# Nanobody recognition of a GIY-YIG nuclease family protein

The target was a GIY-YIG nuclease family protein from the Bacteroidota/Chlorobiota group.

Target sequence: MDVQYYTYILKSTKDGKYYYGHSKDLTKRLKEHNAGKVRSTKGRRPFVILYSETFTSKSEAYKREIYFKSIEGYNYLRENRII

Starting nanobody, numbered sequentially along the chain: EVQLVESGGGVVQPGGSLRLSCAASGFTIGDYILYWYRQAAGIERELIASIQLGGDIIYVKSVKGRFTISRDNSENTMYLQMNSLRAEDTGLYYCAKARVRRVGGRTITNESPAYWGQGTLVTVSS

The two are predicted to dock like this:
């Protein structure tokens, strides 16, 4: 019934760096990344889920992703030992 | 109360094998993302393998083909079978569990929480 959107952080097991995104189906999205279906991440596979949050709207999930990509979001993620 | 207890570490020669166990209590291991990490002296803990949501298993390149994650839901235990061990595999091995919380209808998963075991030492030396 309830529609959920995910803001997520993946960690590349190849380079140790992060990938930020949002999706309606986190499990399916991770499989797509690891199957090489996403060009921007194909060379950095495999990935693991490091962090996720759910929202009831796509707009909120997107705003959270943008926040994580900002200076303030980076500080938040570091202070809470997420990254 | 969530607890993770690693065991099965020891001293082996290069090319040898060990099987590590991660006994869990306070949660059902089949419902969560589970990880194996290792830490060599003077280095940060590194992820080496994971069972992700949906049951997908992920290995880092340095262990793929040599290490195998498995779990036994009836024993609530995760295992790491380590074959063809090398000197660079020496370190303290930890299992870890993602934390899941519900806050105002939001679900938050955070792998970096303090849900870690004490570690089990693996030494590969000739």
């Amino acid at each position: 019934m309830d529609v959920q959107y995910y803001t997520y952080i993946l960690k590349s097991t190849k380079d140790g760096k992060y990938y930020y995104g949002h999706s309606k189906d986190l499990t399916k999205r991770l499989k797509e990344h690891n199957a090489g279906k996403v060009r921007s991440t194909k060379g950095r596979r495999p990935f693991v889920i490091l962090y996720s949050e759910t929202f009831t709207s796509k707009s909120e999930a997107y705003k959270r992703e943008i926040y994580f990509k900002s200076i303030e979001g980076y500080n938040y993620l570091r202070e809470n030992r997420i990254i | 109360e969530v607890q993770l207890v690693e065991s099965g570490g020891g001293v082996v020669q290069p090319g040898g094998s060990l099987r590590l166990s991660c006994a869990a209590s306070g949660f059902t291991i089949g419902d969560y993302i589970l990880y194996w990490y290792r830490q060599a002296a003077g280095i940060e803990r590194e992820l080496i393998a994971s069972i992700q949501l949906g049951g997908d298993i992920i290995y880092v390149k340095s262990v793929k083909g040599r290490f195998t994650i498995s779990r036994d839901n009836s024993e609530n235990t995760m295992y790491l079978q380590m074959n063809s061990l090398r000197a660079e595999d020496t370190g303290l091995y930890y299992c870890a569990k993602a934390r899941v919380r519900r806050v105002g209808g939001r679900t938050i998963t955070n792998e970096s929480p303090a849900y870690w075991g004490q570690g089990t030492l693996v030494t590969v030396s000739s």

Every effect reported here came from a computed assessment of a predicted structure, and nothing was measured.

## Step 1: D56Y and I58V

In the nanobody's CDR2, D56 formed a salt bridge with target K31, and I58 lay against target P46 and V48. With D56Y and I58V, predicted affinity rose, and the variant became the incumbent. V58 kept the same partners, while Y56 rested on target helix residues L30, K31 and N34 and hydrogen-bonded to N34. This broader contact may have outweighed the lost salt bridge, although neither mutation was tested alone.

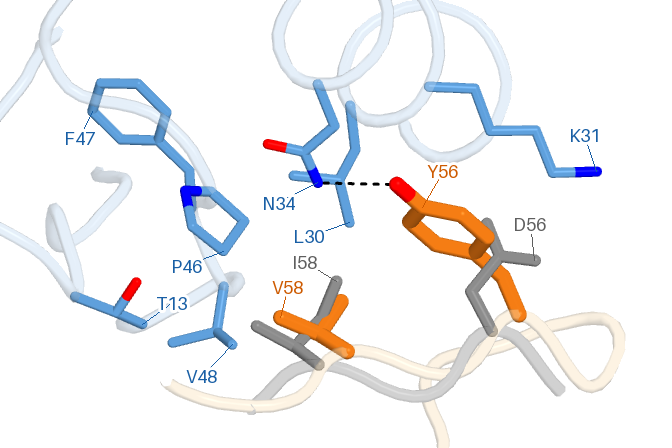
D56Y and I58V near target L30, K31, N34, P46 and V48, with old side chains gray, new ones orange and target residues blue. Only one of the repeated predictions is pictured each time, with dashes for its possible hydrogen bonds; the discussion ignores those that don't recur across predictions.

## Step 2: G54E

G54E added a side chain to a CDR2 position that had no lasting contact with the target. Predicted binding was stronger, and the mutation was kept. E54 touched target T27, and binder L53 reached target I49, although binder Y35 lost its hydrogen bond to that residue's backbone. The extra packing apparently compensated for this loss and for placing a negative charge near target D25.

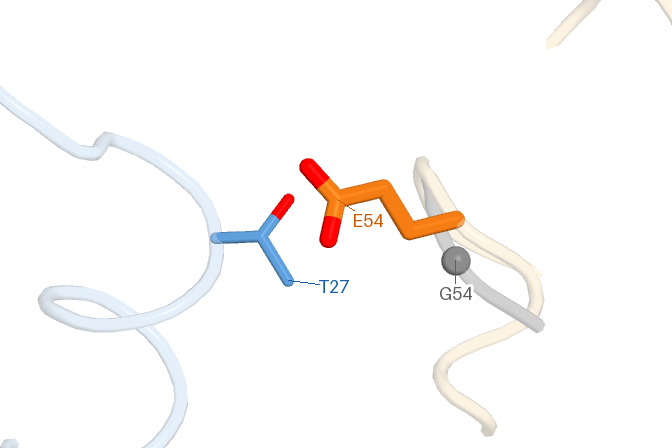
G54E beside target T27.

## Step 3: Q52Y and T109Y

Q52 in CDR2 touched target L30 and V48 and hydrogen-bonded to the I49 backbone, while T109 in CDR3 paired backbones with target S52. Together, Q52Y and T109Y were expected to hurt. Both hydrogen bonds survived and both tyrosines met target I49, but the contacts of position 52 with target V48 and of binder L53 with target I49 disappeared. The rings may have crowded this patch.

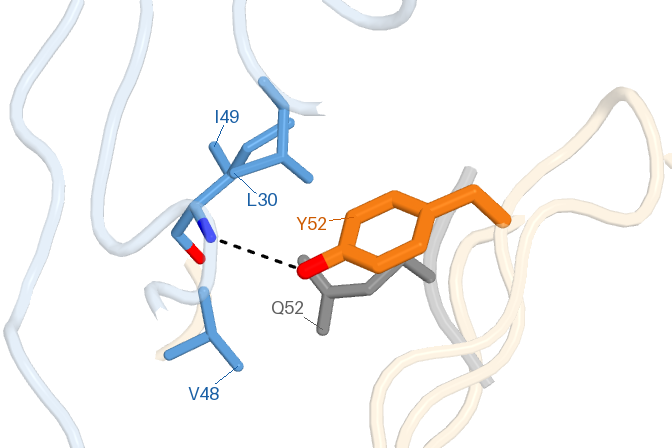
Q52Y among target L30, V48 and I49.

## Step 4: Q52W

Q52W alone replaced the same glutamine, which bridged the target's helix at L30 and strand at V48 and I49. Predicted affinity fell sharply. The complex could not be modelled reliably, so no new contacts could be assigned. Tryptophan was plausibly too large for the site.

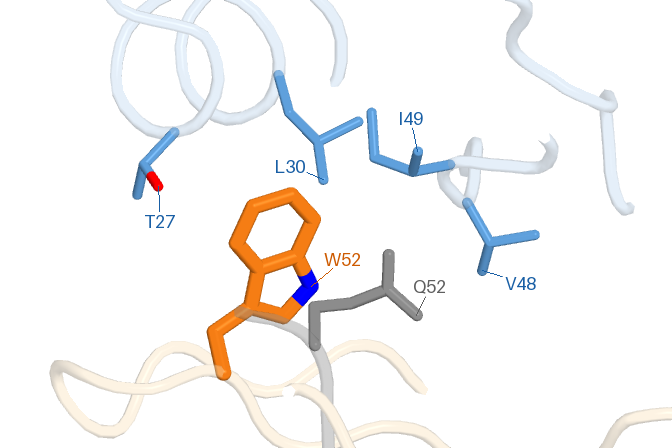
Q52W with target T27, L30, V48 and I49.

## Step 5: Y59F and S112N

Y59F and S112N altered two marginal contacts: Y59 in CDR2 grazed target P46, and S112 in CDR3 brushed target L50 and I82. The pair weakened predicted binding. F59 remained peripheral, and N112 gained hydrogen bonds to the backbone of target R81 and I82, so the contacts did not explain the decline.

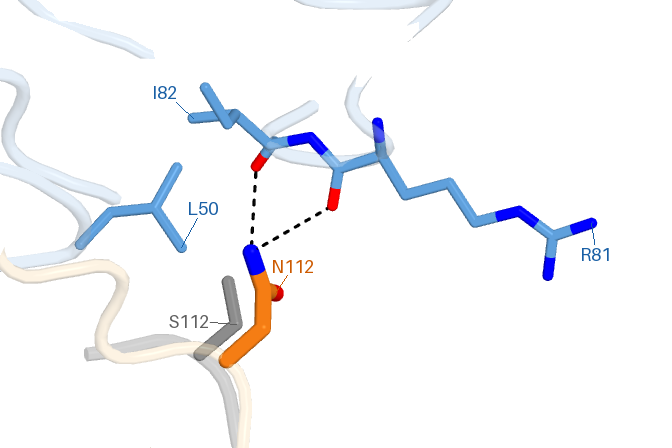
S112N near target L50, R81 and I82.

## Step 6: Y35L and Q52H

Y35 in CDR1 only skimmed target I49, whose backbone was hydrogen-bonded to binder Q52. After Y35L and Q52H, predicted binding was much weaker. H52 retained the glutamine's contacts and L35 scarcely reached target V48, but the nanobody shifted. Binder L53 left target I49, and binder R106 lost its salt bridge to target E53. Either mutation might have changed how the whole surface was seated.

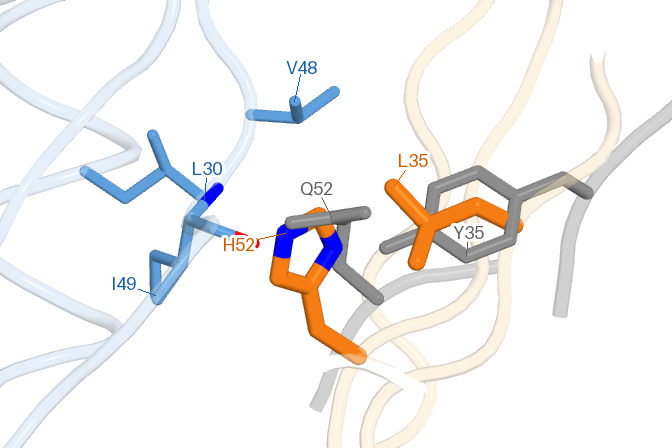
Y35L and Q52H with target L30, V48 and I49.

## Step 7: E54D and E111P

Binder E54 touched target T27, while E111 in CDR3 lay against target I49 and L50 and paired backbones with L50. Combining E54D with E111P was expected to hurt badly. D54 gained a salt bridge to target K31, and binder Y35 recovered its hydrogen bond, but P111 lost the backbone pairing. Proline lacks an amide hydrogen and restricts the chain, making it the likelier, though unproven, cause.

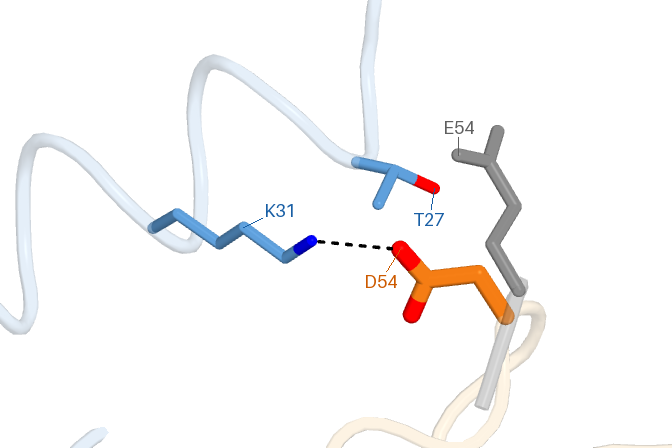
E54D beside target T27 and K31.

## Step 8: Y56F and S112D

Y56F removed the binder hydroxyl that bonded to target N34, and S112D replaced a serine lying loosely by target L50 and I82. Predicted affinity dropped. F56 still covered target L30 and K31 but made no hydrogen bond, and D112 found no stable partner. The missing bond, the unpaired charge or both could have been responsible.

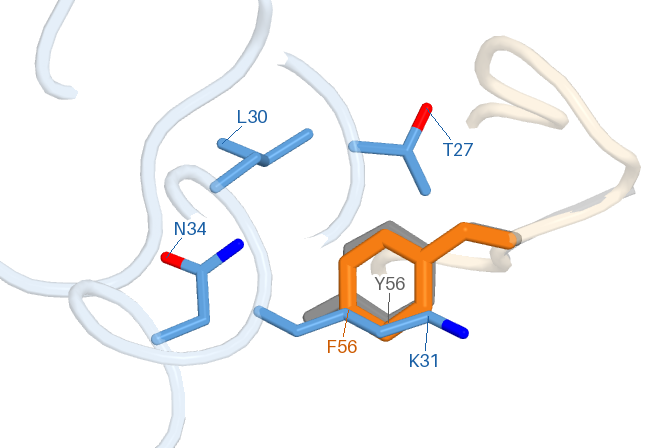
Y56F facing target T27, L30, K31 and N34.

## Step 9: Y56L

The single mutation Y56L replaced the ring that contacted target L30, K31 and N34. Predicted binding was weaker than the incumbent's. Leucine preserved the packing against L30 and K31 but could not bond to N34, and binder L53 lost touch with target I49. Hydrophobic contact alone seemed insufficient here.

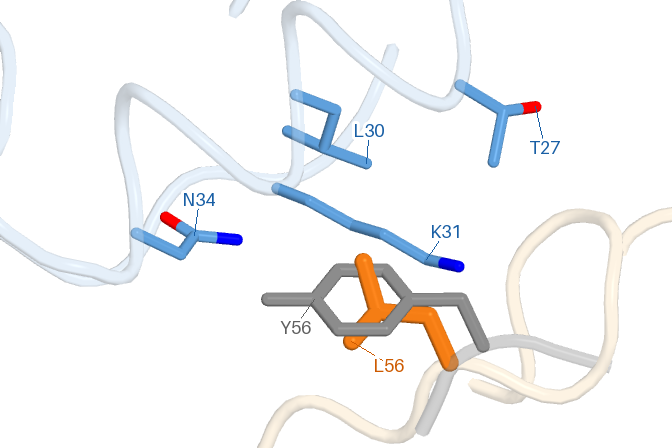
Y56L alongside target T27, L30, K31 and N34.

## Step 10: Y56E and N110V

Y56E changed the same helix-facing tyrosine, and N110V changed a CDR3 residue resting on target Y51. A large fall in predicted affinity followed. E56 bonded to target N34 but no longer reached L30, suggesting that the hydrogen bond alone was also insufficient. However, V110 hardly met target Y51, and binder E111 lost its packing and backbone bond with target L50, so a loosened CDR3 may have contributed.

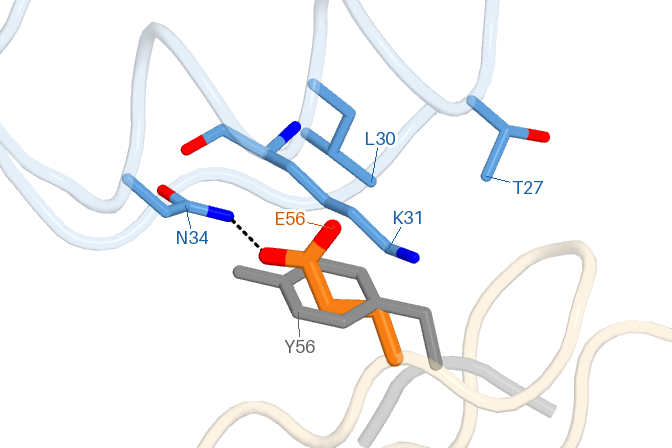
Y56E with target T27, L30, K31 and N34.

## Step 11: Y59I

Y59I replaced the binder tyrosine that made glancing contact with target P46. Predicted binding was essentially unchanged, and the incumbent kept Y59. Isoleucine touched P46 just as lightly, consistent with a position that contributed little.

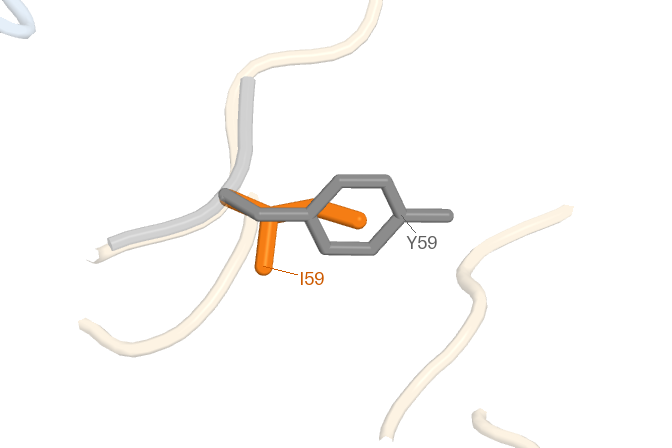
Y59I, with no target residue close enough to be drawn.

## Step 12: Y56N and Y59L

Y56N and Y59L exchanged both CDR2 tyrosines, one lying on the target helix and the other near target P46. Predicted binding became far weaker. N56 kept target K31 but lost L30 and N34, while L59 stayed marginal. Since position 59 had tolerated isoleucine, the shorter side chain at 56 was the more probable cause.

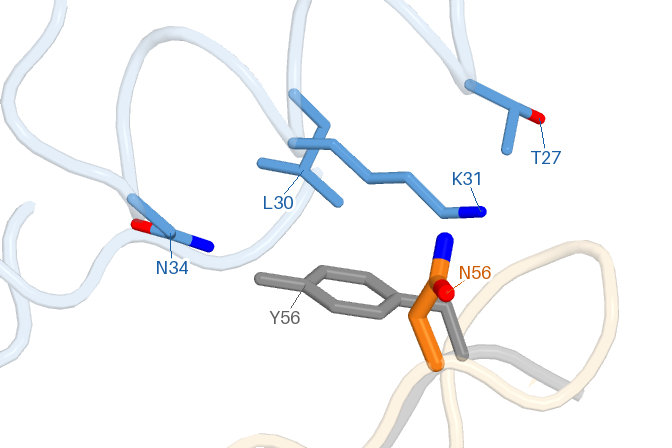
Y56N near target T27, L30, K31 and N34.

## Step 13: L53I and E54Y

The CDR2 neighbors L53 and E54 touched target I49 and T27, respectively. L53I with E54Y was expected to hurt considerably. Both contacts persisted, and I53 also reached target L26. The contacts therefore offered no explanation, and the two mutations' effects could not be separated.

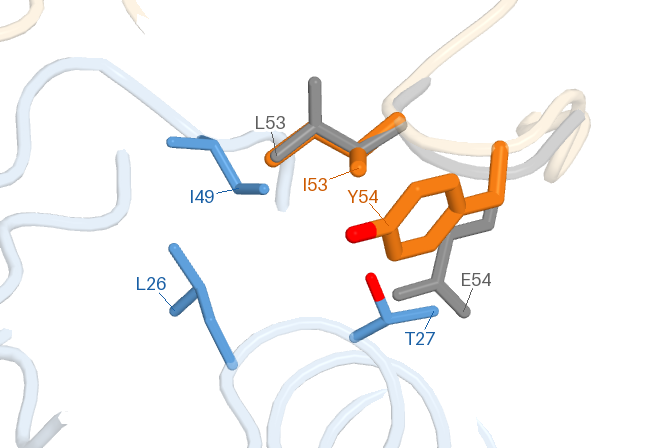
L53I and E54Y with target L26, T27 and I49.

## Step 14: E54Q and E111A

E54Q and E111A removed two negative charges from the binder, one by target T27 and D25 and the other over target I49 and L50. Predicted affinity rose, and both mutations entered the incumbent. Q54 still touched T27, and A111 kept the packing and backbone bond with L50.

Elsewhere, binder Y35 met target V48 and bonded to the I49 backbone, binder S112 bonded to the backbone of target I82, and binder R106 lost its salt bridge with target E53. Relief of repulsion near target D25 and an easier fit of alanine against the strand were both plausible reasons for the gain.

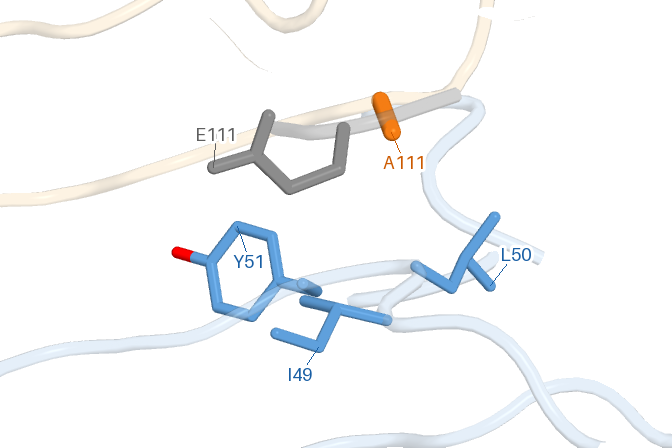
E111A against target I49, L50 and Y51.

## Step 15: R106E and N110G

In the new incumbent's CDR3, R106 lay on target F55 and formed a salt bridge with E60, while N110 rested on target Y51. R106E and N110G lowered predicted affinity steeply. Both new residues made only faint contact, and binder T107 lost its hydrogen bonds to target T54. Reversing a charge near acidic target residues and adding a flexible glycine may each have unsettled the loop.

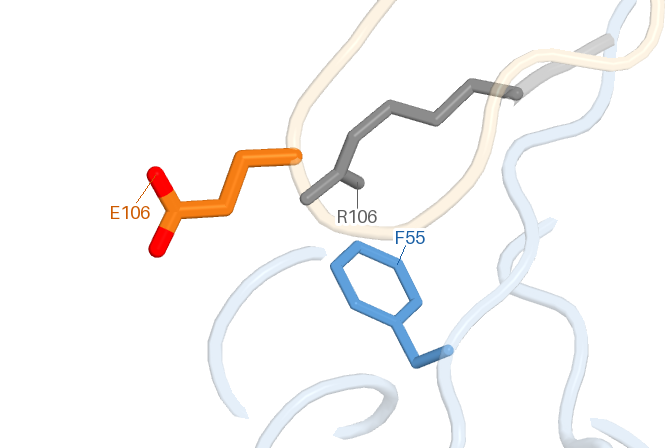
R106E near target F55, with the old binder laid onto the new pose.

## Step 16: T107I and T109L

T107I and T109L replaced CDR3 threonines whose backbones paired with target T54 and S52. Predicted binding was weaker, so both threonines stayed. The variant retained those hydrogen bonds, although binder Y35 lost contact with target V48. The local contacts did not account for the result.

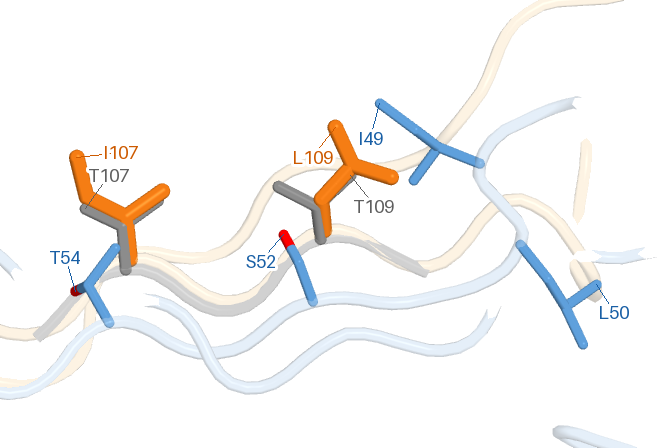
T107I and T109L along target I49, L50, S52 and T54.

## The final design and what the target favored

The best design was the incumbent from step 14. It differed from the start by G54Q, D56Y, I58V and E111A, and its predicted binding was much stronger.

Final sequence: EVQLVESGGGVVQPGGSLRLSCAASGFTIGDYILYWYRQAAGIERELIASIQLQGYIVYVKSVKGRFTISRDNSENTMYLQMNSLRAEDTGLYYCAKARVRRVGGRTITNASPAYWGQGTLVTVSS

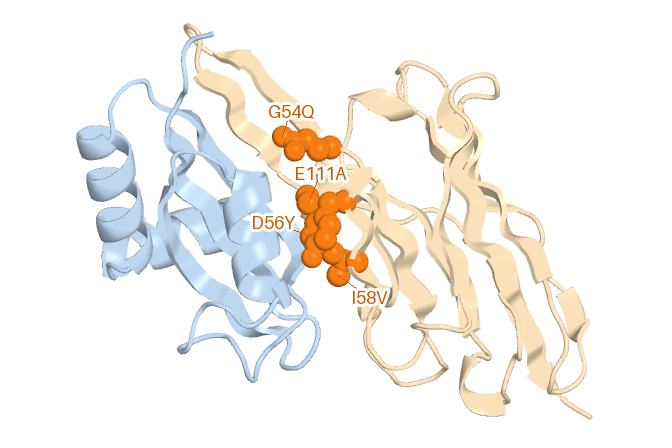
The final complex, with the target pale blue, the binder pale orange and side chains that differ from the start as orange spheres.

The predictions favored a binder that covered target V48 and I49 with hydrophobic side chains, here I33, Y35, L47, L53 and V58, while Y35 and Q52 hydrogen-bonded to the strand's backbone. Against the target helix, they preferred tyrosine at binder position 56, the only residue tried that both packed on target L30 and bonded to N34. At binder position 54, the best design used a neutral glutamine to reach target T27.

In CDR3, the predictions favored backbone pairing of positions 107, 109 and 111 with target T54, S52 and L50. Binder I108 and N110 supported it by packing on target Y51, as did the positive R106 near target E60. Binder position 59 appeared tolerant.

The changes to avoid, on these predictions, were aromatic rings at binder position 52 and loss of the tyrosine at 56. Proline at 111, an acid at 106, valine or glycine at 110, and larger hydrophobic residues at 107 and 109 also appeared unfavorable, though each was seen only in a double mutant.